Q: The target is an HPt domain-containing protein from Heterosigma akashiwo.

Target sequence: MASSKEKKDDDEIIGWEAALEQCAGDEEFLQELLQDFSVETAAHFQALQKAVDALTPEDTAGDEADAIRRAAHSIKGAAANLMCNKLRDAAQSLEKTGMQGVSGEIEGDSFIELATEGLATLESEVKALDEELAERGIQ

Starting minibinder: SLAFKIEQLVKMVGNFIKMDYELGYLDESSLKILDEVEEKFEKVDKEDNDALYDFLEYAKEKFNEILAATDDKNAPSFKVEGLLEKAQ

Backbone model:
């Protein structure tokens, strides 16, 4: 009985097998890294929230757009290393939005709308990660 | 065993260094340093604890050299800095 049309491993919040292999099988170290990752991601998310909240249609290419790019870039890198693919993808998308603001490719209300949507998507994935960590007893 | 613990440390740190390279935080010279560390471990007498501790200090020094080249504390490889400090 073929119960799946596609592989569902990509839907994992944390690719646990791959993350454990990244840590050479050391589960205690992996848990420590995930704890640090959770704390660091929360700090970067707060920086993202602050930057998005400070946007105005008249200035979408300045320091706030660059702050969005930088904080999203940091989350993307850490998520990729710990096999948190959904969080990585959300962060990568928001990083691209930030770069488009910095370059002037997207500006004004259009930029603010995209940044706000990207932040909401990222927030959803951060909450999913936190729930997964709680279910695994990682705090 | 001490040899097994050191082997696992080198593998773990190596995995994070390779990820940094794939993400663009490090260049190929860092991979060459990693190769040298791995080759030296292969030749260490795994039953000689003094030699193993000497190797561990050598490996810590080389890994710290790579971390200094990263220049970005958000890079994945930087996460293993604390592990290197704790290694006995």
């Amino acid at each position: 009985m073929a119960s799946s049309k596609e592989k569902k491993d990509d839907d994992e919040i944390i690719g646990w097998e791959a993350a454990l292999e990244q840590c050479a099988g050391d589960e205690e170290f992996l848990q420590e890294l995930l704890q640090d990752f959770s704390v660091e991601t929360a700090a970067h998310f707060q920086a993202l929230q602050k930057a998005v909240d400070a946007l105005t249609p008249e200035d979408t290419a300045g320091d706030e757009a660059d702050a969005i790019r930088r904080a999203a870039h940091s989350i993307k890198g850490a998520a990729a290393n710990l096999m948190c693919n959904k969080l990585r993808d959300a962060a990568q998308s928001l990083e691209k939005t930030g770069m488009q603001g910095v370059s002037g490719e997207i500006e004004g209300d259009s930029f603010i709308e995209l940044a706000t949507e990207g932040l909401a998507t990222l927030e959803s994935e951060v909450k999913a990660l936190d729930e997964e960590l709680a279910e695994r007893g990682i705090q | 065993s001490l040899a097994f613990k050191i082997e696992q440390l080198v593998k773990m740190v190596g995995n994070f260094i390779k990820m940094d390279y794939e993400l663009g935080y490090l260049d190929e010279s860092s991979l060459k340093i990693l190769d040298e560390v791995e080759e030296k471990f292969e030749k260490v007498d795994k039953e000689d604890n003094d030699a193993l501790y000497d190797f561990l200090e050598y490996a810590k020094e080389k890994f710290n050299e790579i971390l200094a080249a990263t220049d970005d504390k958000n890079a994945p490889s930087f996460k293993v800095e604390g592990l290197l400090e704790k290694a006995q």

A: All structures and binding effects here are computed, and none comes from an experiment.

Q: Hypothetically, would N15→R make this binder worse or better at binding the target?

A: Worse, by prediction. A neutral amide in the binder's first helix becomes long and positively charged. Neither version has a reliable placement on the target, so contacts cannot explain the loss.

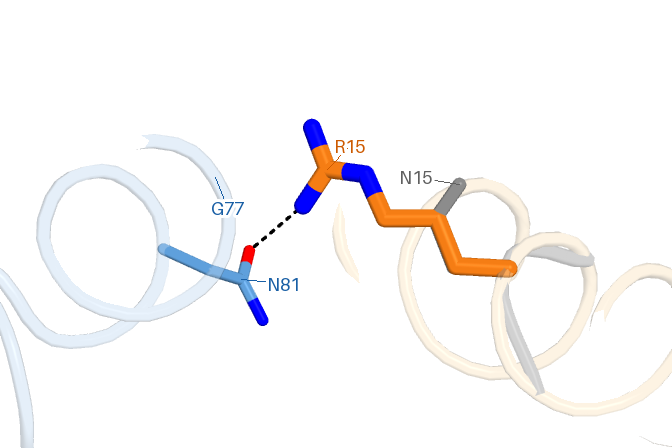
N15→R near target G77 and N81, with the old side chain gray, the new one orange and target residues blue. In every panel, a dashed line is a polar contact in that particular model; only those that persist from model to model count as bonds in the text.

Q: Is V80→A an upgrade?

A: No, a predicted downgrade. It trims a hydrophobic side chain in binder helix 4, and the binding geometry remains uncertain.

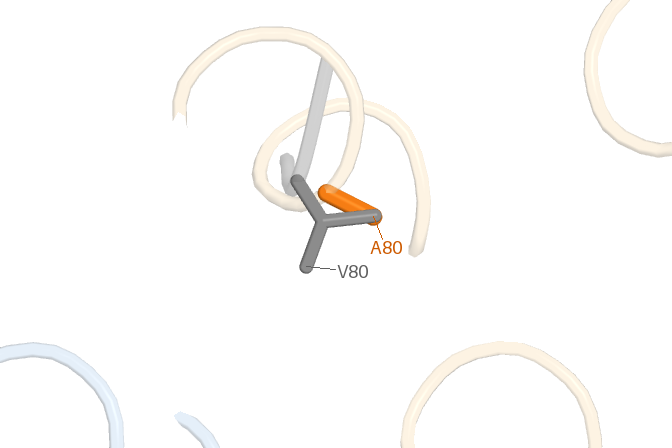
V80→A, with no target residue close enough to show.

Q: Up, down, or flat: how does N15→S affect binding?

A: Down, in the model. Small, polar serine leaves the binder's placement unresolved, just as arginine does.

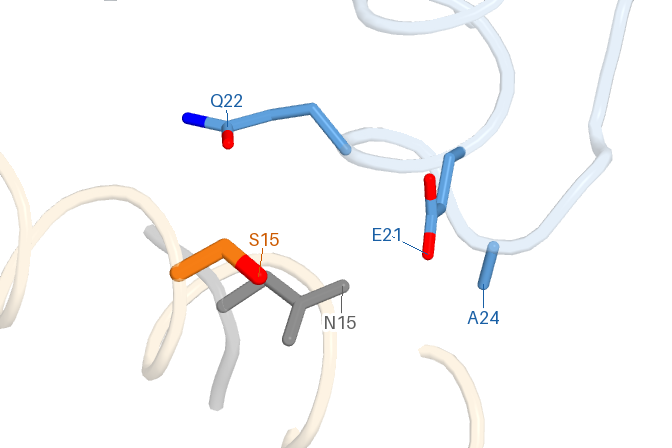
N15→S near target E21, Q22 and A24.

Q: Is it true that N15→D + Y25→W would leave binding unaffected?

A: No, predicted binding drops. Helix 1 gains a negative charge and a binder loop gains a larger ring. With no trustworthy pose, neither can be singled out.

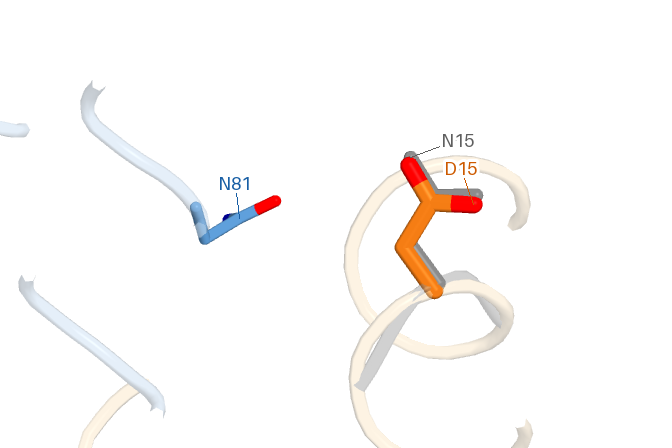
N15→D near target N81.

Q: Would M12→V make binding worse or better?

A: Far better, the model predicts. A well-defined complex appears, with V12 in binder helix 1 resting against target C23, A24 and F29. A compact, branched hydrophobe probably fits this nonpolar patch more readily than long, flexible methionine. This variant becomes the parent sequence.

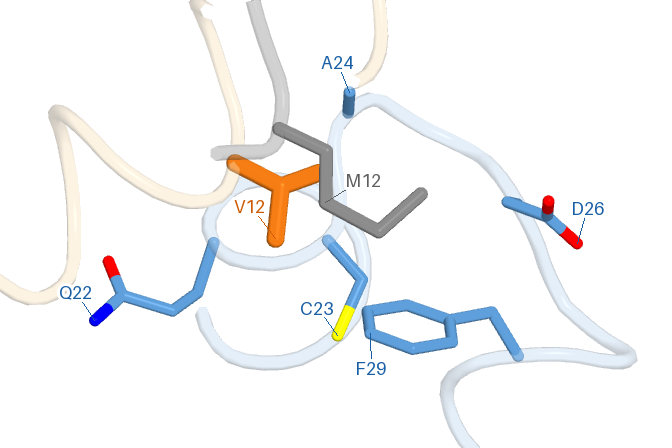
M12→V among target Q22, C23, A24, D26 and F29.

Q: Does D71→S count as an upgrade?

A: No, a large predicted downgrade, and the pose becomes unreliable. Binder D71 sits in a loop and has no consistent target contact in the parent sequence, so the interface offers no explanation. The aspartate might help shape that loop.

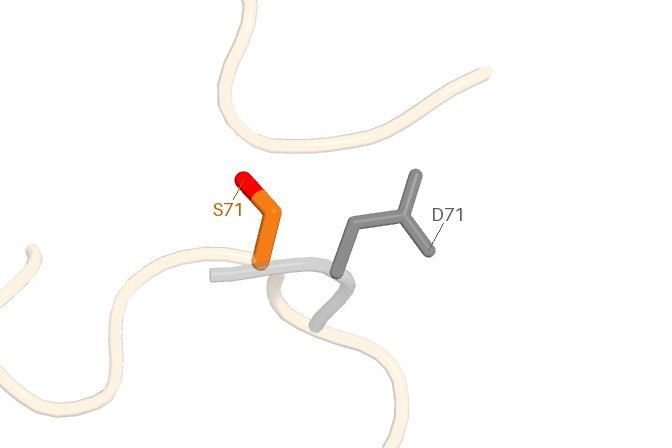
D71→S, with no target residue near enough to draw.

Q: Does F16→R + K86→V send binding up, down, or leave it flat?

A: Far down, by prediction, with no dependable pose left. Binder F16, in helix 1, lies against target Q22, L33 and N81. Binder K86, in helix 4, touches target F29 and forms a salt bridge with D36. One mutation puts charge where a hydrophobic ring fits and the other removes a charge pair, so either could be responsible.

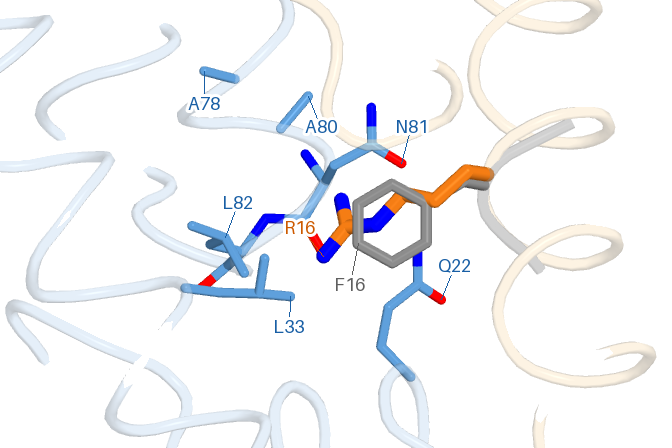
F16→R near target Q22, L33, N81 and L82.

Q: Would binding be unaffected by M19→Q + A87→K?

A: No, computed binding falls sharply and the placement becomes uncertain. In the parent sequence, M19 in helix 1 meets target N81 and M83, while A87 near the binder's end touches target F29. Both replacements are more polar and may suit those contacts poorly, but their effects cannot be separated.

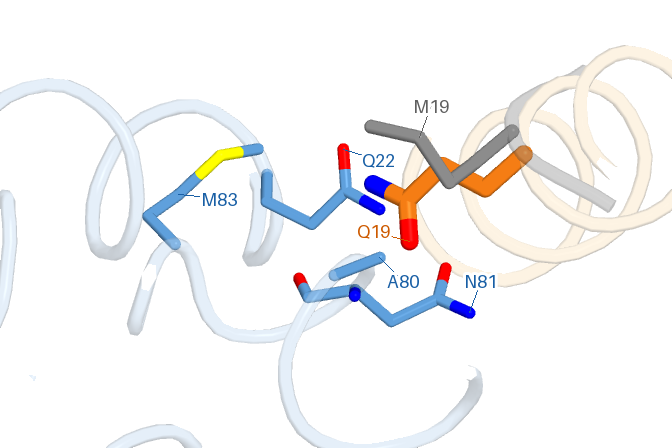
M19→Q near target Q22, A80, N81 and M83.

Q: Would the binder fare worse or better with E57→L + P76→T?

A: Better, in the prediction. Position 57, in binder helix 3, makes no lasting target contact either way. Neither does P76 in helix 4, but T76 settles against target L33, A78 and L82, a nonpolar patch that plausibly suits its methyl group.

The pose also shifts. Binder Y25 trades hydrogen bonds to the backbone of target H73 and G77 for one to K76, binder N74 reaches target A78, and binder D72 loses a salt bridge to target R69. The gain belongs to the pair, and both mutations enter the parent sequence.

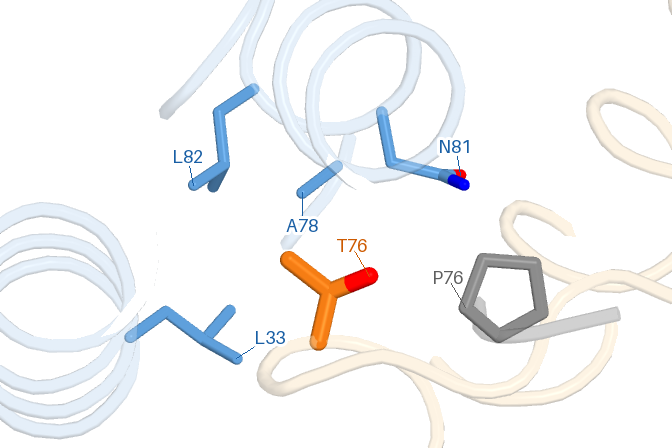
P76→T beside target L33, A78, N81 and L82.

Q: Is D72→M + G82→R an upgrade?

A: No, the model makes it a downgrade. Binder loop residue D72 touches target G77 and hydrogen-bonds to N81, whereas methionine lies against target R70 and H73. R82, in binder helix 4, adds a salt bridge to target D36 where glycine has no steady contact. Meanwhile binder N15 loses target E21 and Q22, and binder M19 loses target M83. Those losses may outweigh the new charge pair.

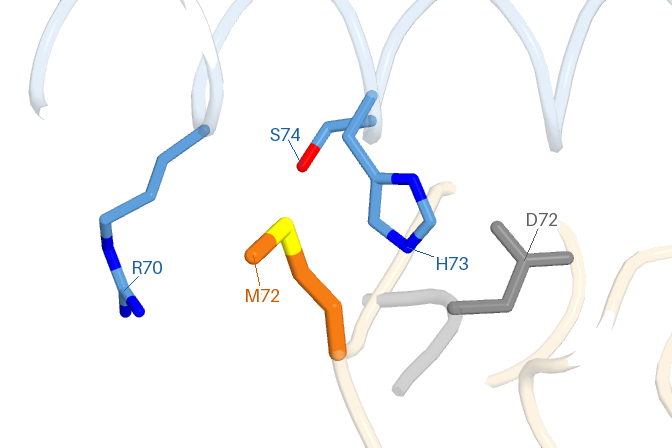
D72→M beside target R70, H73 and S74.

Q: Up, down, or flat for M19→S?

A: Well down, as modelled. Binder M19 spans target A80, N81 and M83, while serine manages only a hydrogen bond to N81. Binder Y25 also loses its bond to target K76. The site seems to need a long nonpolar side chain, consistent with the loss in the Q19 variant.

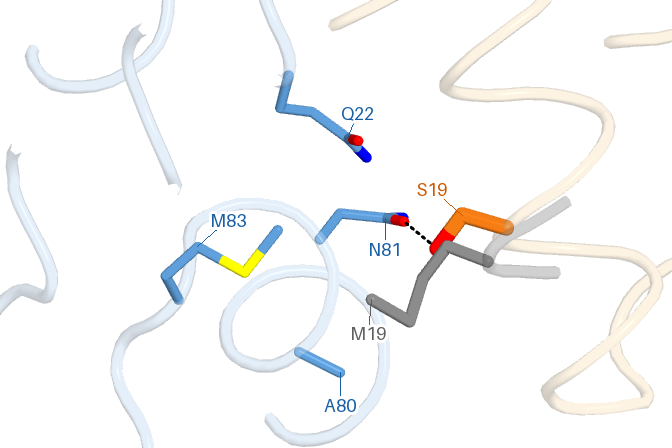
M19→S near target Q22, A80, N81 and M83.

Q: Is it true that G82→R alone would leave binding unchanged?

A: No, binding is expected to drop. The salt bridge to target D36 forms again, and binder K86 gains one to target E32, but binder M19 loses target A80 and M83. The added charge pairs apparently fail to make up for the lost packing.

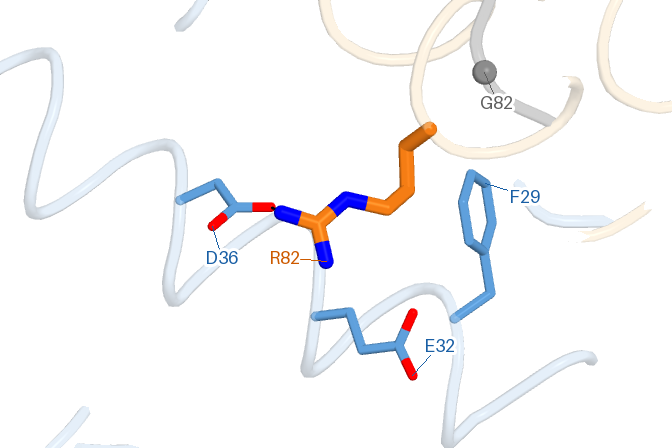
G82→R near target F29, E32 and D36.

Q: Would F16→Y make binding worse or better?

A: Far worse, by prediction, and the binder no longer has a clear placement. Tyrosine adds only a hydroxyl, which suggests that the space among target Q22, L33 and N81 has little tolerance for extra length or polarity.

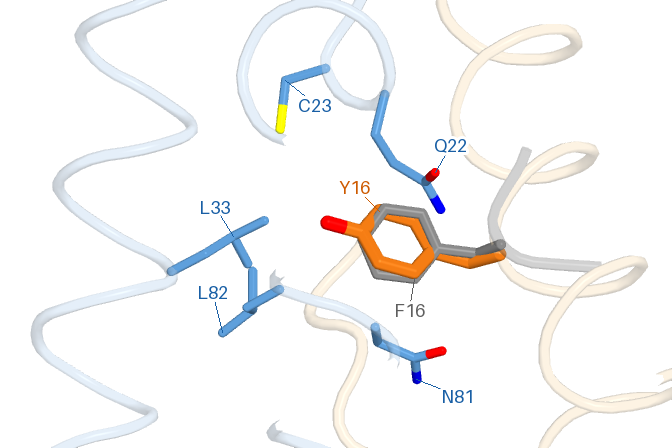
F16→Y among target Q22, C23, L33, N81 and L82.

Q: Is F16→L + T76→G an upgrade?

A: No, a steep predicted downgrade, with the pose in doubt. Leucine offers less surface than the binder's F16 ring, and glycine removes the side chain that meets target L33, A78 and L82. Both plausibly weaken packing around L33, though their shares are unknown.

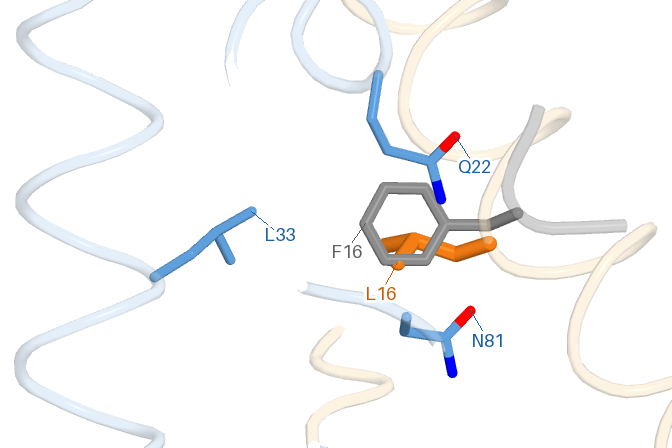
F16→L near target Q22, L33 and N81.

Q: How does Q8→K + L23→F move binding: up, down, or flat?

A: Up, in the model. Both sit in binder helix 1. Q8 hydrogen-bonds to the backbone of target A24, which lysine only grazes. F23 keeps leucine's contact with target A80 and extends to R88, and aromatic rings often lie well against arginine.

Binder Y25 returns from target K76 to hydrogen bonds with the H73 and G77 backbone, while binder V12 loses target F29. The larger ring is a plausible source of the gain, but it is not tested alone. Both mutations join the parent sequence.

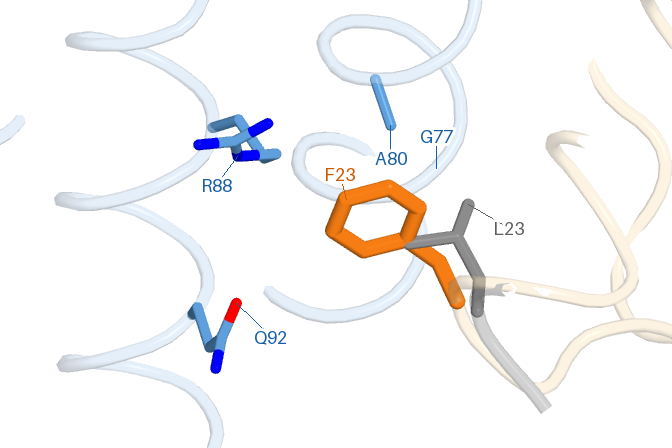
L23→F beside target G77, A80, R88 and Q92.

Q: On this parent sequence, would F16→Y leave binding unaffected?

A: No, predicted binding drops steeply. This time a pose holds, with tyrosine touching target L33 and N81 but not Q22. Binder V12 exchanges target A24 for F29, and binder D72 loses a hydrogen bond to the backbone of target S74. Binder K8 gains a salt bridge to target D26, yet the hydroxyl again seems a poor fit.

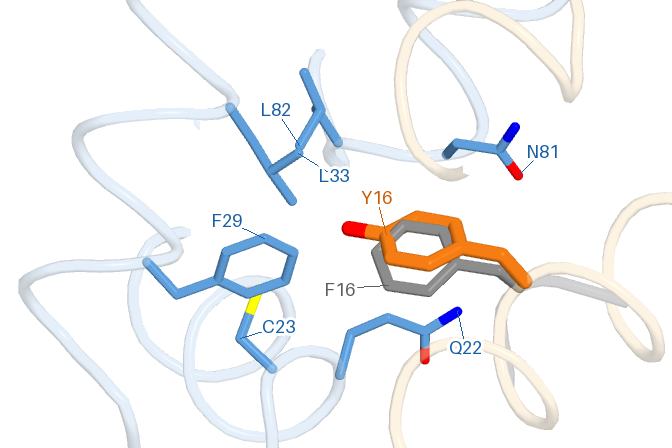
F16→Y among target Q22, F29, L33 and N81.

Q: Would K8→R + G82→R make the binder worse or better?

A: Far worse, the model predicts. Binder R8 hydrogen-bonds to the backbone of target A24, which lysine scarcely reaches, and binder R82 finds no stable partner. These contacts do not explain so large a loss. Every variant with R82 fares worse, but R8 cannot be cleared.

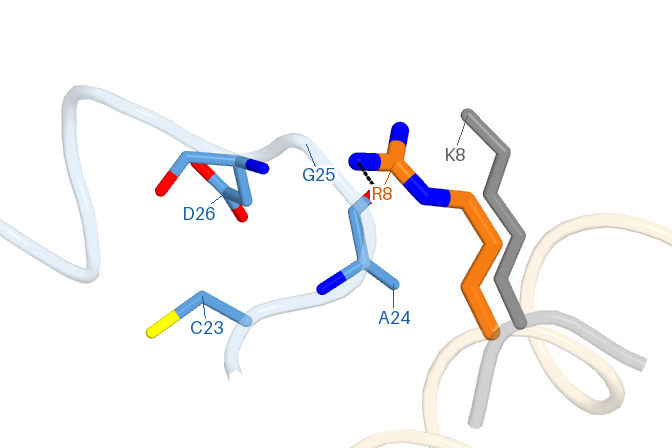
K8→R near target C23, A24, G25 and D26.

Q: Which design comes out best?

A: The one carrying Q8→K + M12→V + L23→F + E57→L + P76→T. Its modelled interface is well defined, and its predicted binding is far better than the starting design's.

Final sequence: SLAFKIEKLVKVVGNFIKMDYEFGYLDESSLKILDEVEEKFEKVDKEDNDALYDFLLYAKEKFNEILAATDDKNATSFKVEGLLEKAQ

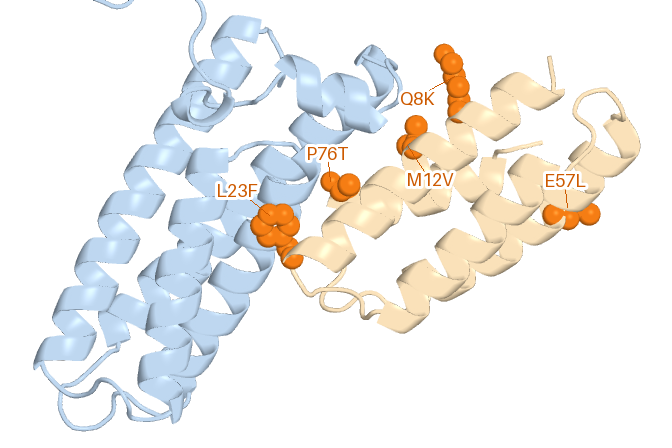
The final complex, with the target pale blue, the binder pale orange and mutated side chains as orange spheres.

Q: What does this target want from a binder?

A: The predictions favor well-fitted hydrophobic side chains along binder helix 1. Compact V12 meets target C23 and A24, aromatic F16 meets Q22, L33 and N81, and long M19 covers A80, N81 and M83. Binder F23 extends this face to target R88, though its benefit is seen only alongside K8.

Polar residues complete the modelled interface. Binder N15 hydrogen-bonds to the backbone of target Q22, binder Y25 to that of target H73 and G77, and binder D71 and D72 bond to target H73 and S74 respectively. From binder helix 4, small T76 touches target L33 and N81, K79 pairs with target D36, and L83 rests on target F29.

The predictions argue against methionine at binder position 12, tyrosine at 16, serine at 19 or 71, and arginine at 82. Here, an added salt bridge appears to be a poor trade for close nonpolar packing.